# Mutating a nanobody against a Rap1a immunity protein domain

The site on this target, a Rap1a immunity protein domain-containing protein from Alphaproteobacteria, posed a mixed chemical problem. Valines and methionines lay among asparagines on a helical surface, beside loops bearing both hydrophobic and basic side chains. A binder had to cover nonpolar surface while accommodating polar groups that are costly to strip of water.

Target sequence: MPVSPHLPRALLFGAALIATSALPGHAQPAPPENWPAIKCERYTKAYGEALSKLGRKGLSPDFLDAHQAFLASGCSIKGEVCPRSAEELNLANVMVVMGMNQGMASTFMPFACPKR

Starting nanobody: QVQLVESGGGLVQAGGSLRLSCAASGRTFSDDPMGWFRQAPGKEREFVAAIVGSDGGTYYADSVKGRFTISRDNAKNTVYLQMNSLKPEDTAVYYCAALGVEPGSGSGYVFLDYWGQGTQVTVSS

Modelled complex:
Amino acid sequence: MPVSPHLPRALLFGAALIATSALPGHAQPAPPENWPAIKCERYTKAYGEALSKLGRKGLSPDFLDAHQAFLASGCSIKGEVCPRSAEELNLANVMVVMGMNQGMASTFMPFACPKR
Amino acid sequence: QVQLVESGGGLVQAGGSLRLSCAASGRTFSDDPMGWFRQAPGKEREFVAAIVGSDGGTYYADSVKGRFTISRDNAKNTVYLQMNSLKPEDTAVYYCAALGVEPGSGSGYVFLDYWGQGTQVTVSS
């Protein structure tokens, strides 16, 4: 009996082809060409989910307005969303985690406070 | 000096369980986000799980939801990853990380970006 009862075994035996194609080792896929826009779309969805789970208690109008401006800019205006309350800081940290879960670097995040 | 030290990795058969620990020293992380990432050979490091503050909750990659549980023991400054129903695809080096945003001194914010050295998890079929 053949050894292809499972499945994706078919593909595997592309595995035998592997020996012929084993020239390069560990190539990683490139990011999509429109990656900045995809990141912003994923971030925006994650933000909506975070607000739904955490609620708006303790989120100041200034924080919410600044975050909305970041989103409206296509996630391009950074460094102007300043978390000050415990709830704002918690939301910022949730967004860092959710963004990294979606493949974003920490430098994508908009959180910073103005210098005195 | 801040250190994160992972332990609890090893070889386990598919379907088995492991519990990883991440002991932190040099600072208290009780309110900071802590998480686990993993990297298999030839792949980019990927997010696994995180725990955020006292009411920020827990977050999981889709590939581990329902099988892995992150928890924190603030008295020990330690984060855990309970891994159940392990699959060969879970084979990787697992890294603990302390991530997030903290208020800086003065006017700025600082991203926390501390990483452990990793612990190997190998799941055999």

All structures and binding effects here were computed, so experiments might tell a different story. Numbering runs sequentially along each chain and follows no antibody scheme.

## p.Pro33Tyr + p.Asp55Tyr + p.Leu99Phe

This triple mutant was a far poorer predicted binder than the starting design. Originally, Pro33 in CDR1 rested against target Asn93 and Leu99 in CDR3 against target Met100, while Asp55 in CDR2 had no consistent partner. With three new aromatic rings, the nanobody could not be placed reliably. Crowding was plausible, but no single mutation could be blamed.

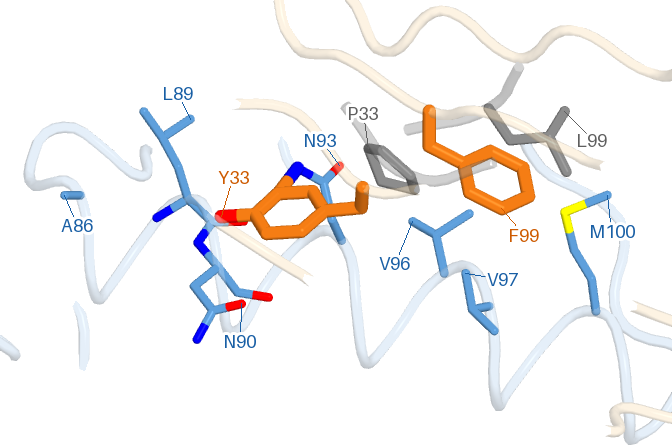
p.Pro33Tyr + p.Leu99Phe near target Asn93, Val97 and Met100, with old side chains gray, new ones orange and target residues blue. Each close-up shows one of several predicted models, with close polar atoms joined by dashes; the discussion ignores those that don't recur across predictions.

## p.Val101Tyr + p.Ser107Gly

These CDR3 mutations were expected to help, and the mutant became the best design so far. Binder Val101 had offered a backbone hydrogen bond to target Asn93. Tyrosine kept it and added packing against target Ala92, Asn93, Val96 and Phe111. Gly107 gave up the serine's contact with target Lys115 and, as the pose shifted, binder Phe111 left target Met109. A ring bridging helix and loop probably outweighed those losses, although the two mutations were not separated.

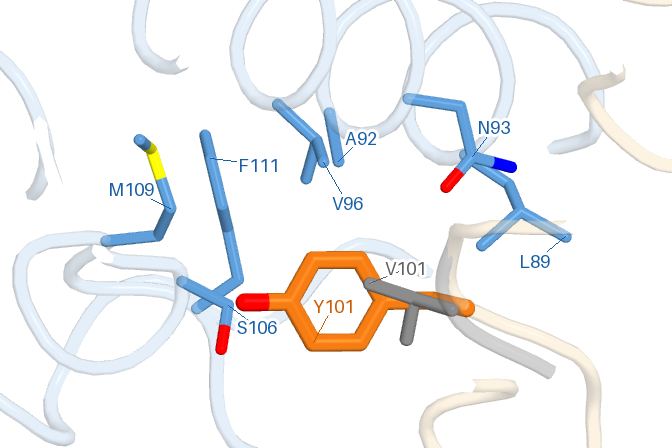
p.Val101Tyr among target Ala92, Asn93, Val96 and Phe111, with the old binder superimposed on the new pose.

## p.Val52Ile + p.Asp55Asn

Adding this CDR2 pair gave a poorer predicted binder. Ile52 met target Asn93, Val94 and Val97 just as valine had, and Asn55, like aspartate, only grazed target Leu54 and Asn90. The contacts did not explain the decline.

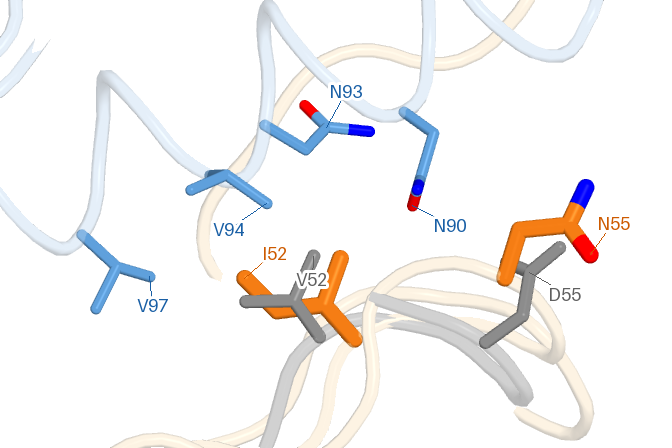
p.Val52Ile + p.Asp55Asn beside target Asn90, Asn93, Val94 and Val97.

## p.Pro33His

Histidine at binder position 33 was expected to hurt badly. It retained proline's packing against target Asn93 and even added a hydrogen bond to it, but the pose moved. Proline's compact shape or its restraint on the CDR1 backbone may have been worth more than an extra polar bond.

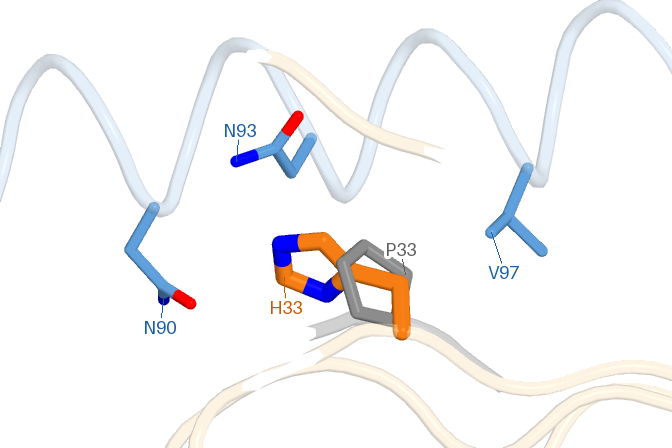
p.Pro33His facing target Asn90, Asn93 and Val97.

## p.Pro33Val + p.Tyr59Leu + p.Tyr101Val

A much poorer predicted binder came from this combination. It removed the proline beside target Asn93, the CDR2 tyrosine covering target Val94, Val97 and Met98, and the recently acquired CDR3 ring. No trustworthy pose emerged. All three replacements were hydrophobic, suggesting that the helix required shape as well as nonpolar character.

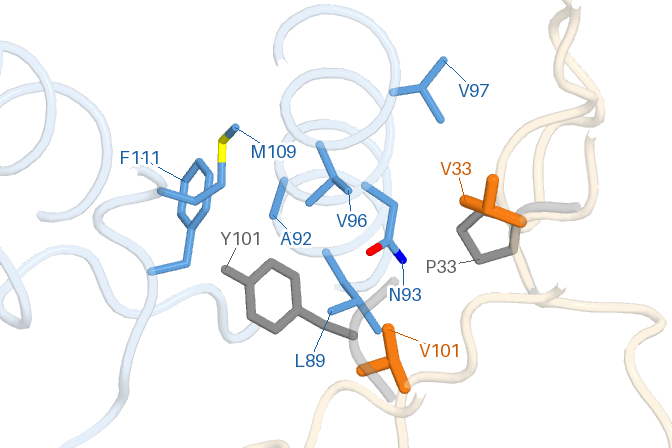
p.Pro33Val + p.Tyr101Val near target Asn93, Val96 and Val97, with the mutant overlaid on the earlier pose.

## p.Gly100Leu + p.Tyr109Glu

Together, these CDR3 mutations were expected to hurt severely. Binder Gly100 had only brushed target Asn93, whereas Tyr109 lay against target Pro83, Leu89 and Cys113 and hydrogen-bonded to the Pro83 backbone. The mutant's placement was uncertain. Either a carboxylate on that nonpolar patch or bulk in place of a flexible glycine could have been responsible.

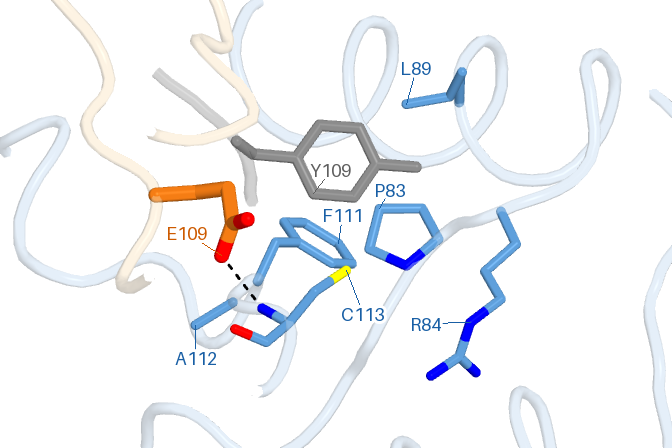
p.Tyr109Glu beside target Pro83, Leu89 and Cys113.

## p.Val52Ile + p.Gly53Trp + p.Tyr109Gly

This mutant was a poorer predicted binder than the best design so far. In CDR2, Ile52 kept target Val94 and Val97 but lost Asn93, and Trp53 found no steady partner. Gly109 surrendered the tyrosine's contacts.

In the shifted pose, binder Tyr101 stopped packing against target Asn93 and Val96 and reached Pro83, while both it and binder Gly108 hydrogen-bonded to the backbone of target Cys113. These new loop contacts apparently did not repay the lost packing.

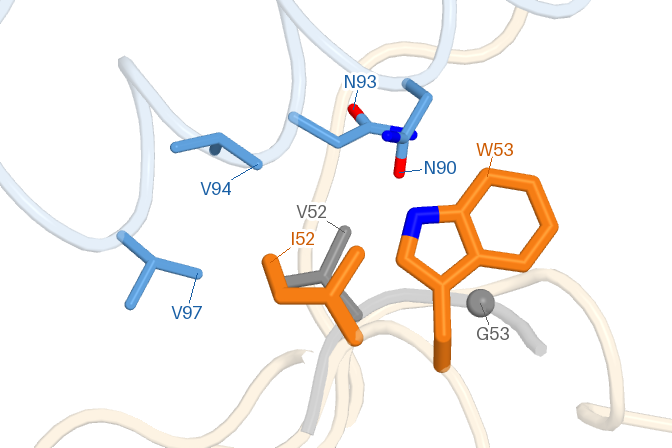
p.Val52Ile + p.Gly53Trp near target Asn93, Val94 and Val97.

## p.Tyr101Trp

Tryptophan at binder position 101 left predicted binding essentially unchanged. The larger ring kept target Phe111 but traded Ala92 and Val96 for Pro83 and Leu89, and the residue hydrogen-bonded to target Asn93 without packing against it. As the nanobody resettled, its Val52 lost target Asn93 and Val94, and its Leu99 moved from target Met100 to Val96. Gains and losses seemed to cancel, and tyrosine stayed.

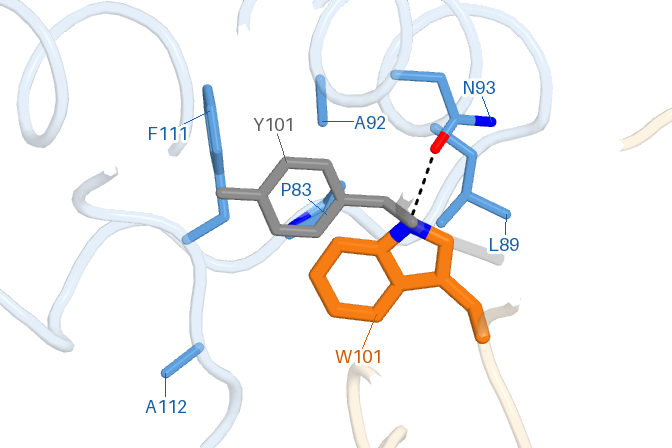
p.Tyr101Trp among target Pro83, Leu89, Asn93 and Phe111, with the old binder superimposed on the new pose.

## p.Asp55Trp + p.Tyr101Ile

This pair was expected to hurt. Binder Trp55 gained packing against target Asn90. Ile101 retained the backbone bond to target Asn93 and reached Val96 and Phe111, but no longer covered Ala92 or Asn93. The pose also shifted, parting binder Pro103 from target Leu89. A branched side chain may have been an incomplete substitute for the flat ring, though the tryptophan could have contributed.

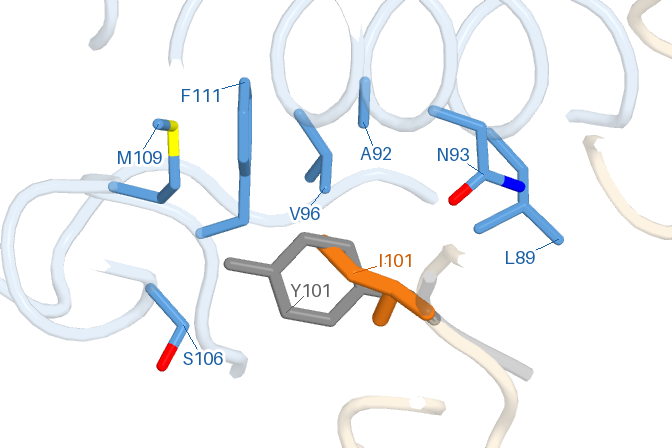
p.Tyr101Ile near target Ala92, Asn93, Val96 and Phe111.

## p.Tyr101Lys

Lysine at position 101 made the nanobody a far poorer predicted binder, with no dependable pose. Tyrosine had lain against target Ala92, Val96 and Phe111, so the likely cost was losing a broad ring and bringing a charge into largely nonpolar surroundings.

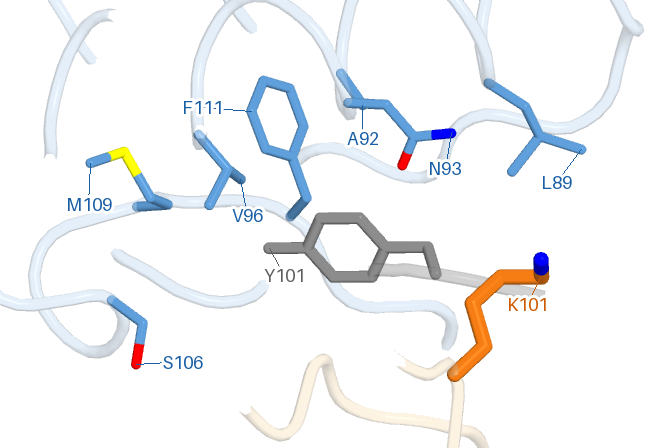
p.Tyr101Lys beside target Ala92, Val96 and Phe111.

## p.Tyr101Val + p.Pro103Arg + p.Phe111Pro

These three CDR3 mutations yielded a poorer predicted binder. In an altered pose, Val101 kept the backbone bond to target Asn93 but packed only against Leu89. Arg103 skimmed target Arg84 and Leu89, where proline had sat against the latter. Replacing binder Phe111 removed its contacts with target Val96 and Ser106. Thinner packing along the loop was the probable cause.

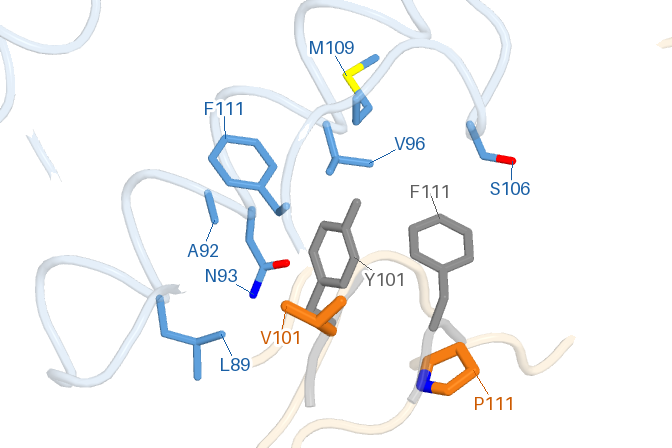
p.Tyr101Val + p.Phe111Pro near target Leu89, Asn93, Val96 and Ser106.

## p.Tyr59Leu + p.Phe111Pro

Replacing these two binder aromatics was expected to hurt greatly. Tyr59 had covered target Val94, Val97 and Met98, and binder Phe111 had met target Val96 and Ser106. Without them, the complex could not be modelled with confidence. Each mutation had appeared in an earlier unfavorable combination, but neither was tested alone.

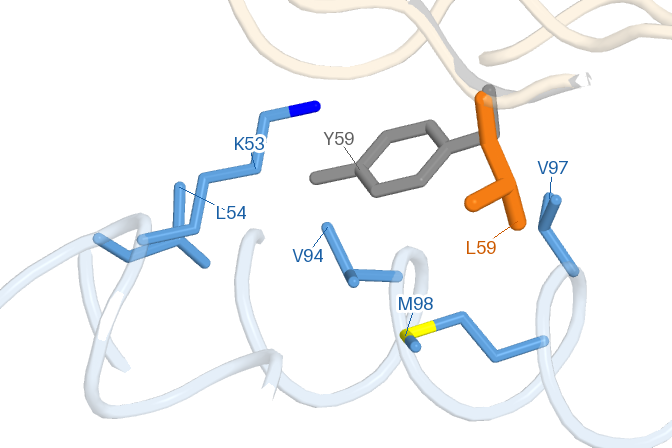
p.Tyr59Leu beside target Val94, Val97 and Met98, with the mutant overlaid on the earlier pose.

## p.Asp55His + p.Leu99Phe + p.Asp113Glu

This mutant was a better predicted binder, and all three mutations were carried forward. Where binder Leu99 had reached only target Met100, phenylalanine spanned Val96, Val97 and Met100. His55 had no steady partner, and Glu113 in CDR3 just brushed target Ser106. The pose adjusted, bringing framework Phe47 onto target Met100 and giving framework Tyr60 a backbone hydrogen bond to target Asn101.

Broader hydrophobic coverage by Phe99 was the likeliest explanation, though it was not isolated. Its presence here also suggested that the first mutant had suffered from its other mutations.

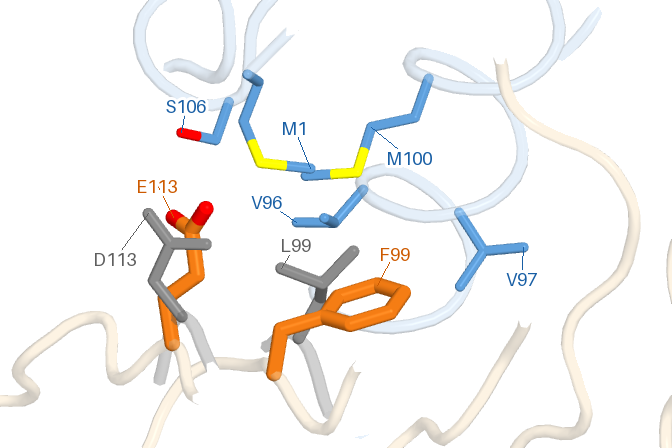
p.Leu99Phe + p.Asp113Glu near target Val96, Val97, Met100 and Ser106.

## p.Tyr59Gly + p.Gly108Pro

Compared with the new best design so far, this was a much poorer predicted binder, and it lacked a reliable pose. Binder Tyr59 had been hydrogen-bonding to target Lys53 as well as covering Val94, Val97 and Met98, and glycine had no side chain for either job. Proline may also have distorted CDR3 where Gly108 had lightly touched target Cys113.

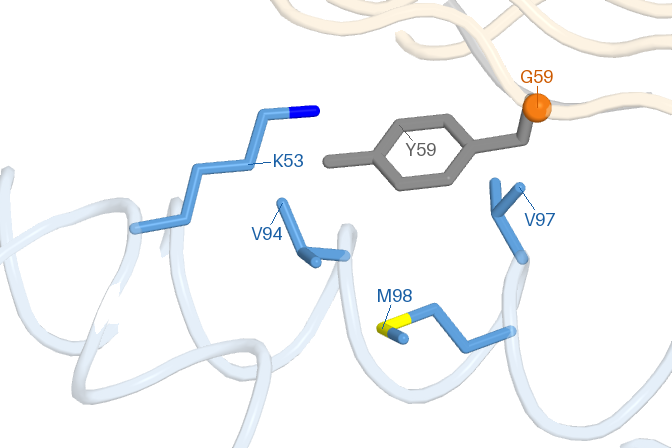
p.Tyr59Gly near target Lys53, Val94, Val97 and Met98, with the mutant overlaid on the earlier pose.

## p.Tyr101Glu

Glutamate at binder position 101 was expected to hurt sharply. The ring against target Ala92, Asn93, Val96 and Phe111 was gone, and no convincing pose remained. Since lysine had fared similarly, this patch appeared to disfavor charge of either sign.

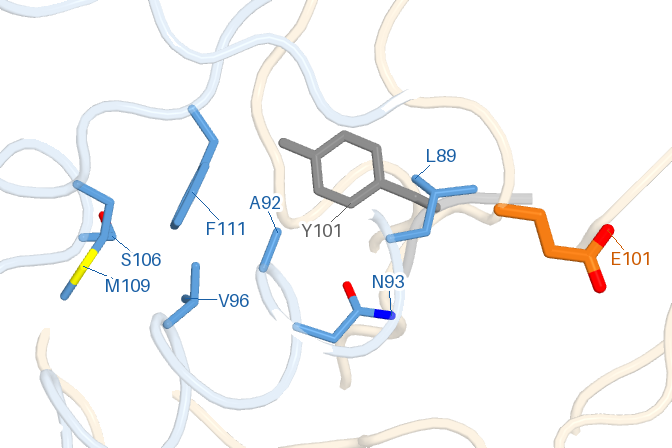
p.Tyr101Glu among target Ala92, Asn93, Val96 and Phe111.

## p.Tyr109Leu

Leucine at binder position 109 was expected to help, and it was kept. Tyrosine had packed against target Pro83, Leu89 and Cys113, by now without its earlier hydrogen bond. Leucine held target Pro83 and Cys113 and exchanged Leu89 for target Phe111 and Ala112. Nearby, binder Gly106 gained a backbone-to-backbone hydrogen bond with target Arg116. The smaller hydrophobic side chain probably let the loops nest more closely.

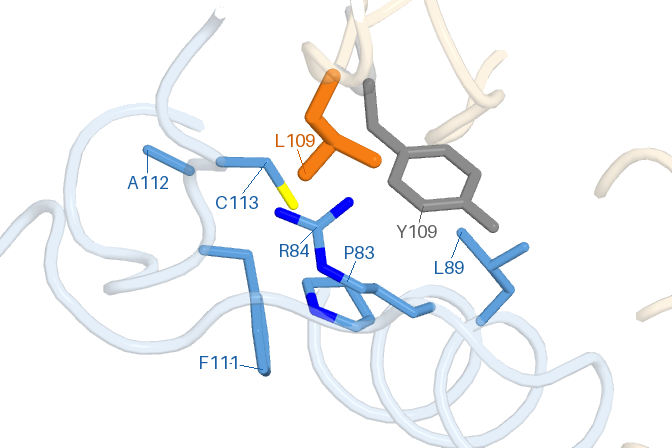
p.Tyr109Leu beside target Pro83, Phe111, Ala112 and Cys113.

## The final design and what the target wanted

The best design overall carried p.Asp55His + p.Leu99Phe + p.Val101Tyr + p.Ser107Gly + p.Tyr109Leu + p.Asp113Glu. It was a far better predicted binder than the start, with a confidently modelled interface.

Final sequence: QVQLVESGGGLVQAGGSLRLSCAASGRTFSDDPMGWFRQAPGKEREFVAAIVGSHGGTYYADSVKGRFTISRDNAKNTVYLQMNSLKPEDTAVYYCAAFGYEPGSGGGLVFLEYWGQGTQVTVSS

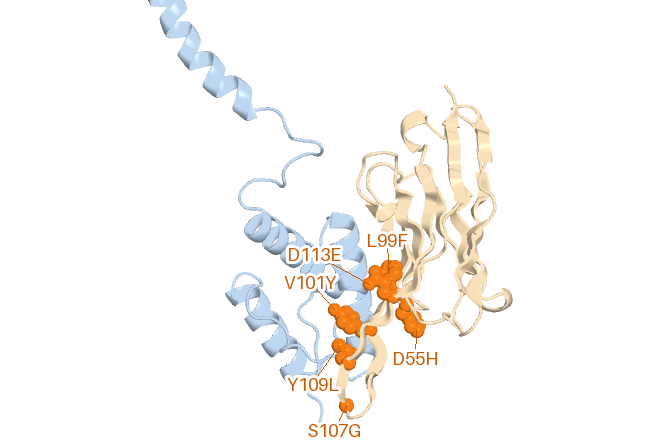
The whole final complex, with the target pale blue, the binder pale orange and side chains that differ from the start as orange spheres.

The predictions favored broad hydrophobic cover over the target helix around Val94, Val96, Val97 and Met100. Binder Tyr59, Phe99 and Phe111 supplied rings, supported by framework Phe37 and Phe47 and by compact Pro33, Ala50 and Val52. Binder position 101 did best with an aromatic, tyrosine or tryptophan, and position 109 with leucine against the target's loops. Binder Pro103 covered target Leu89, while backbone hydrogen bonds from binder Tyr60, Tyr101, Gly106 and Gly107 engaged target Asn101, Asn93, Arg116 and Arg84, respectively.

On the binder, the predictions most clearly disfavored charge at position 101 and histidine in place of Pro33, a proline never replaced without a large predicted loss. Evidence from combinations alone also argued against removing the rings at 59 or 111, enlarging Val52 to isoleucine, or putting glutamate or glycine at 109. Overall, they favored nonpolar side chains matched in shape to each patch, with the backbone providing the hydrogen bonds.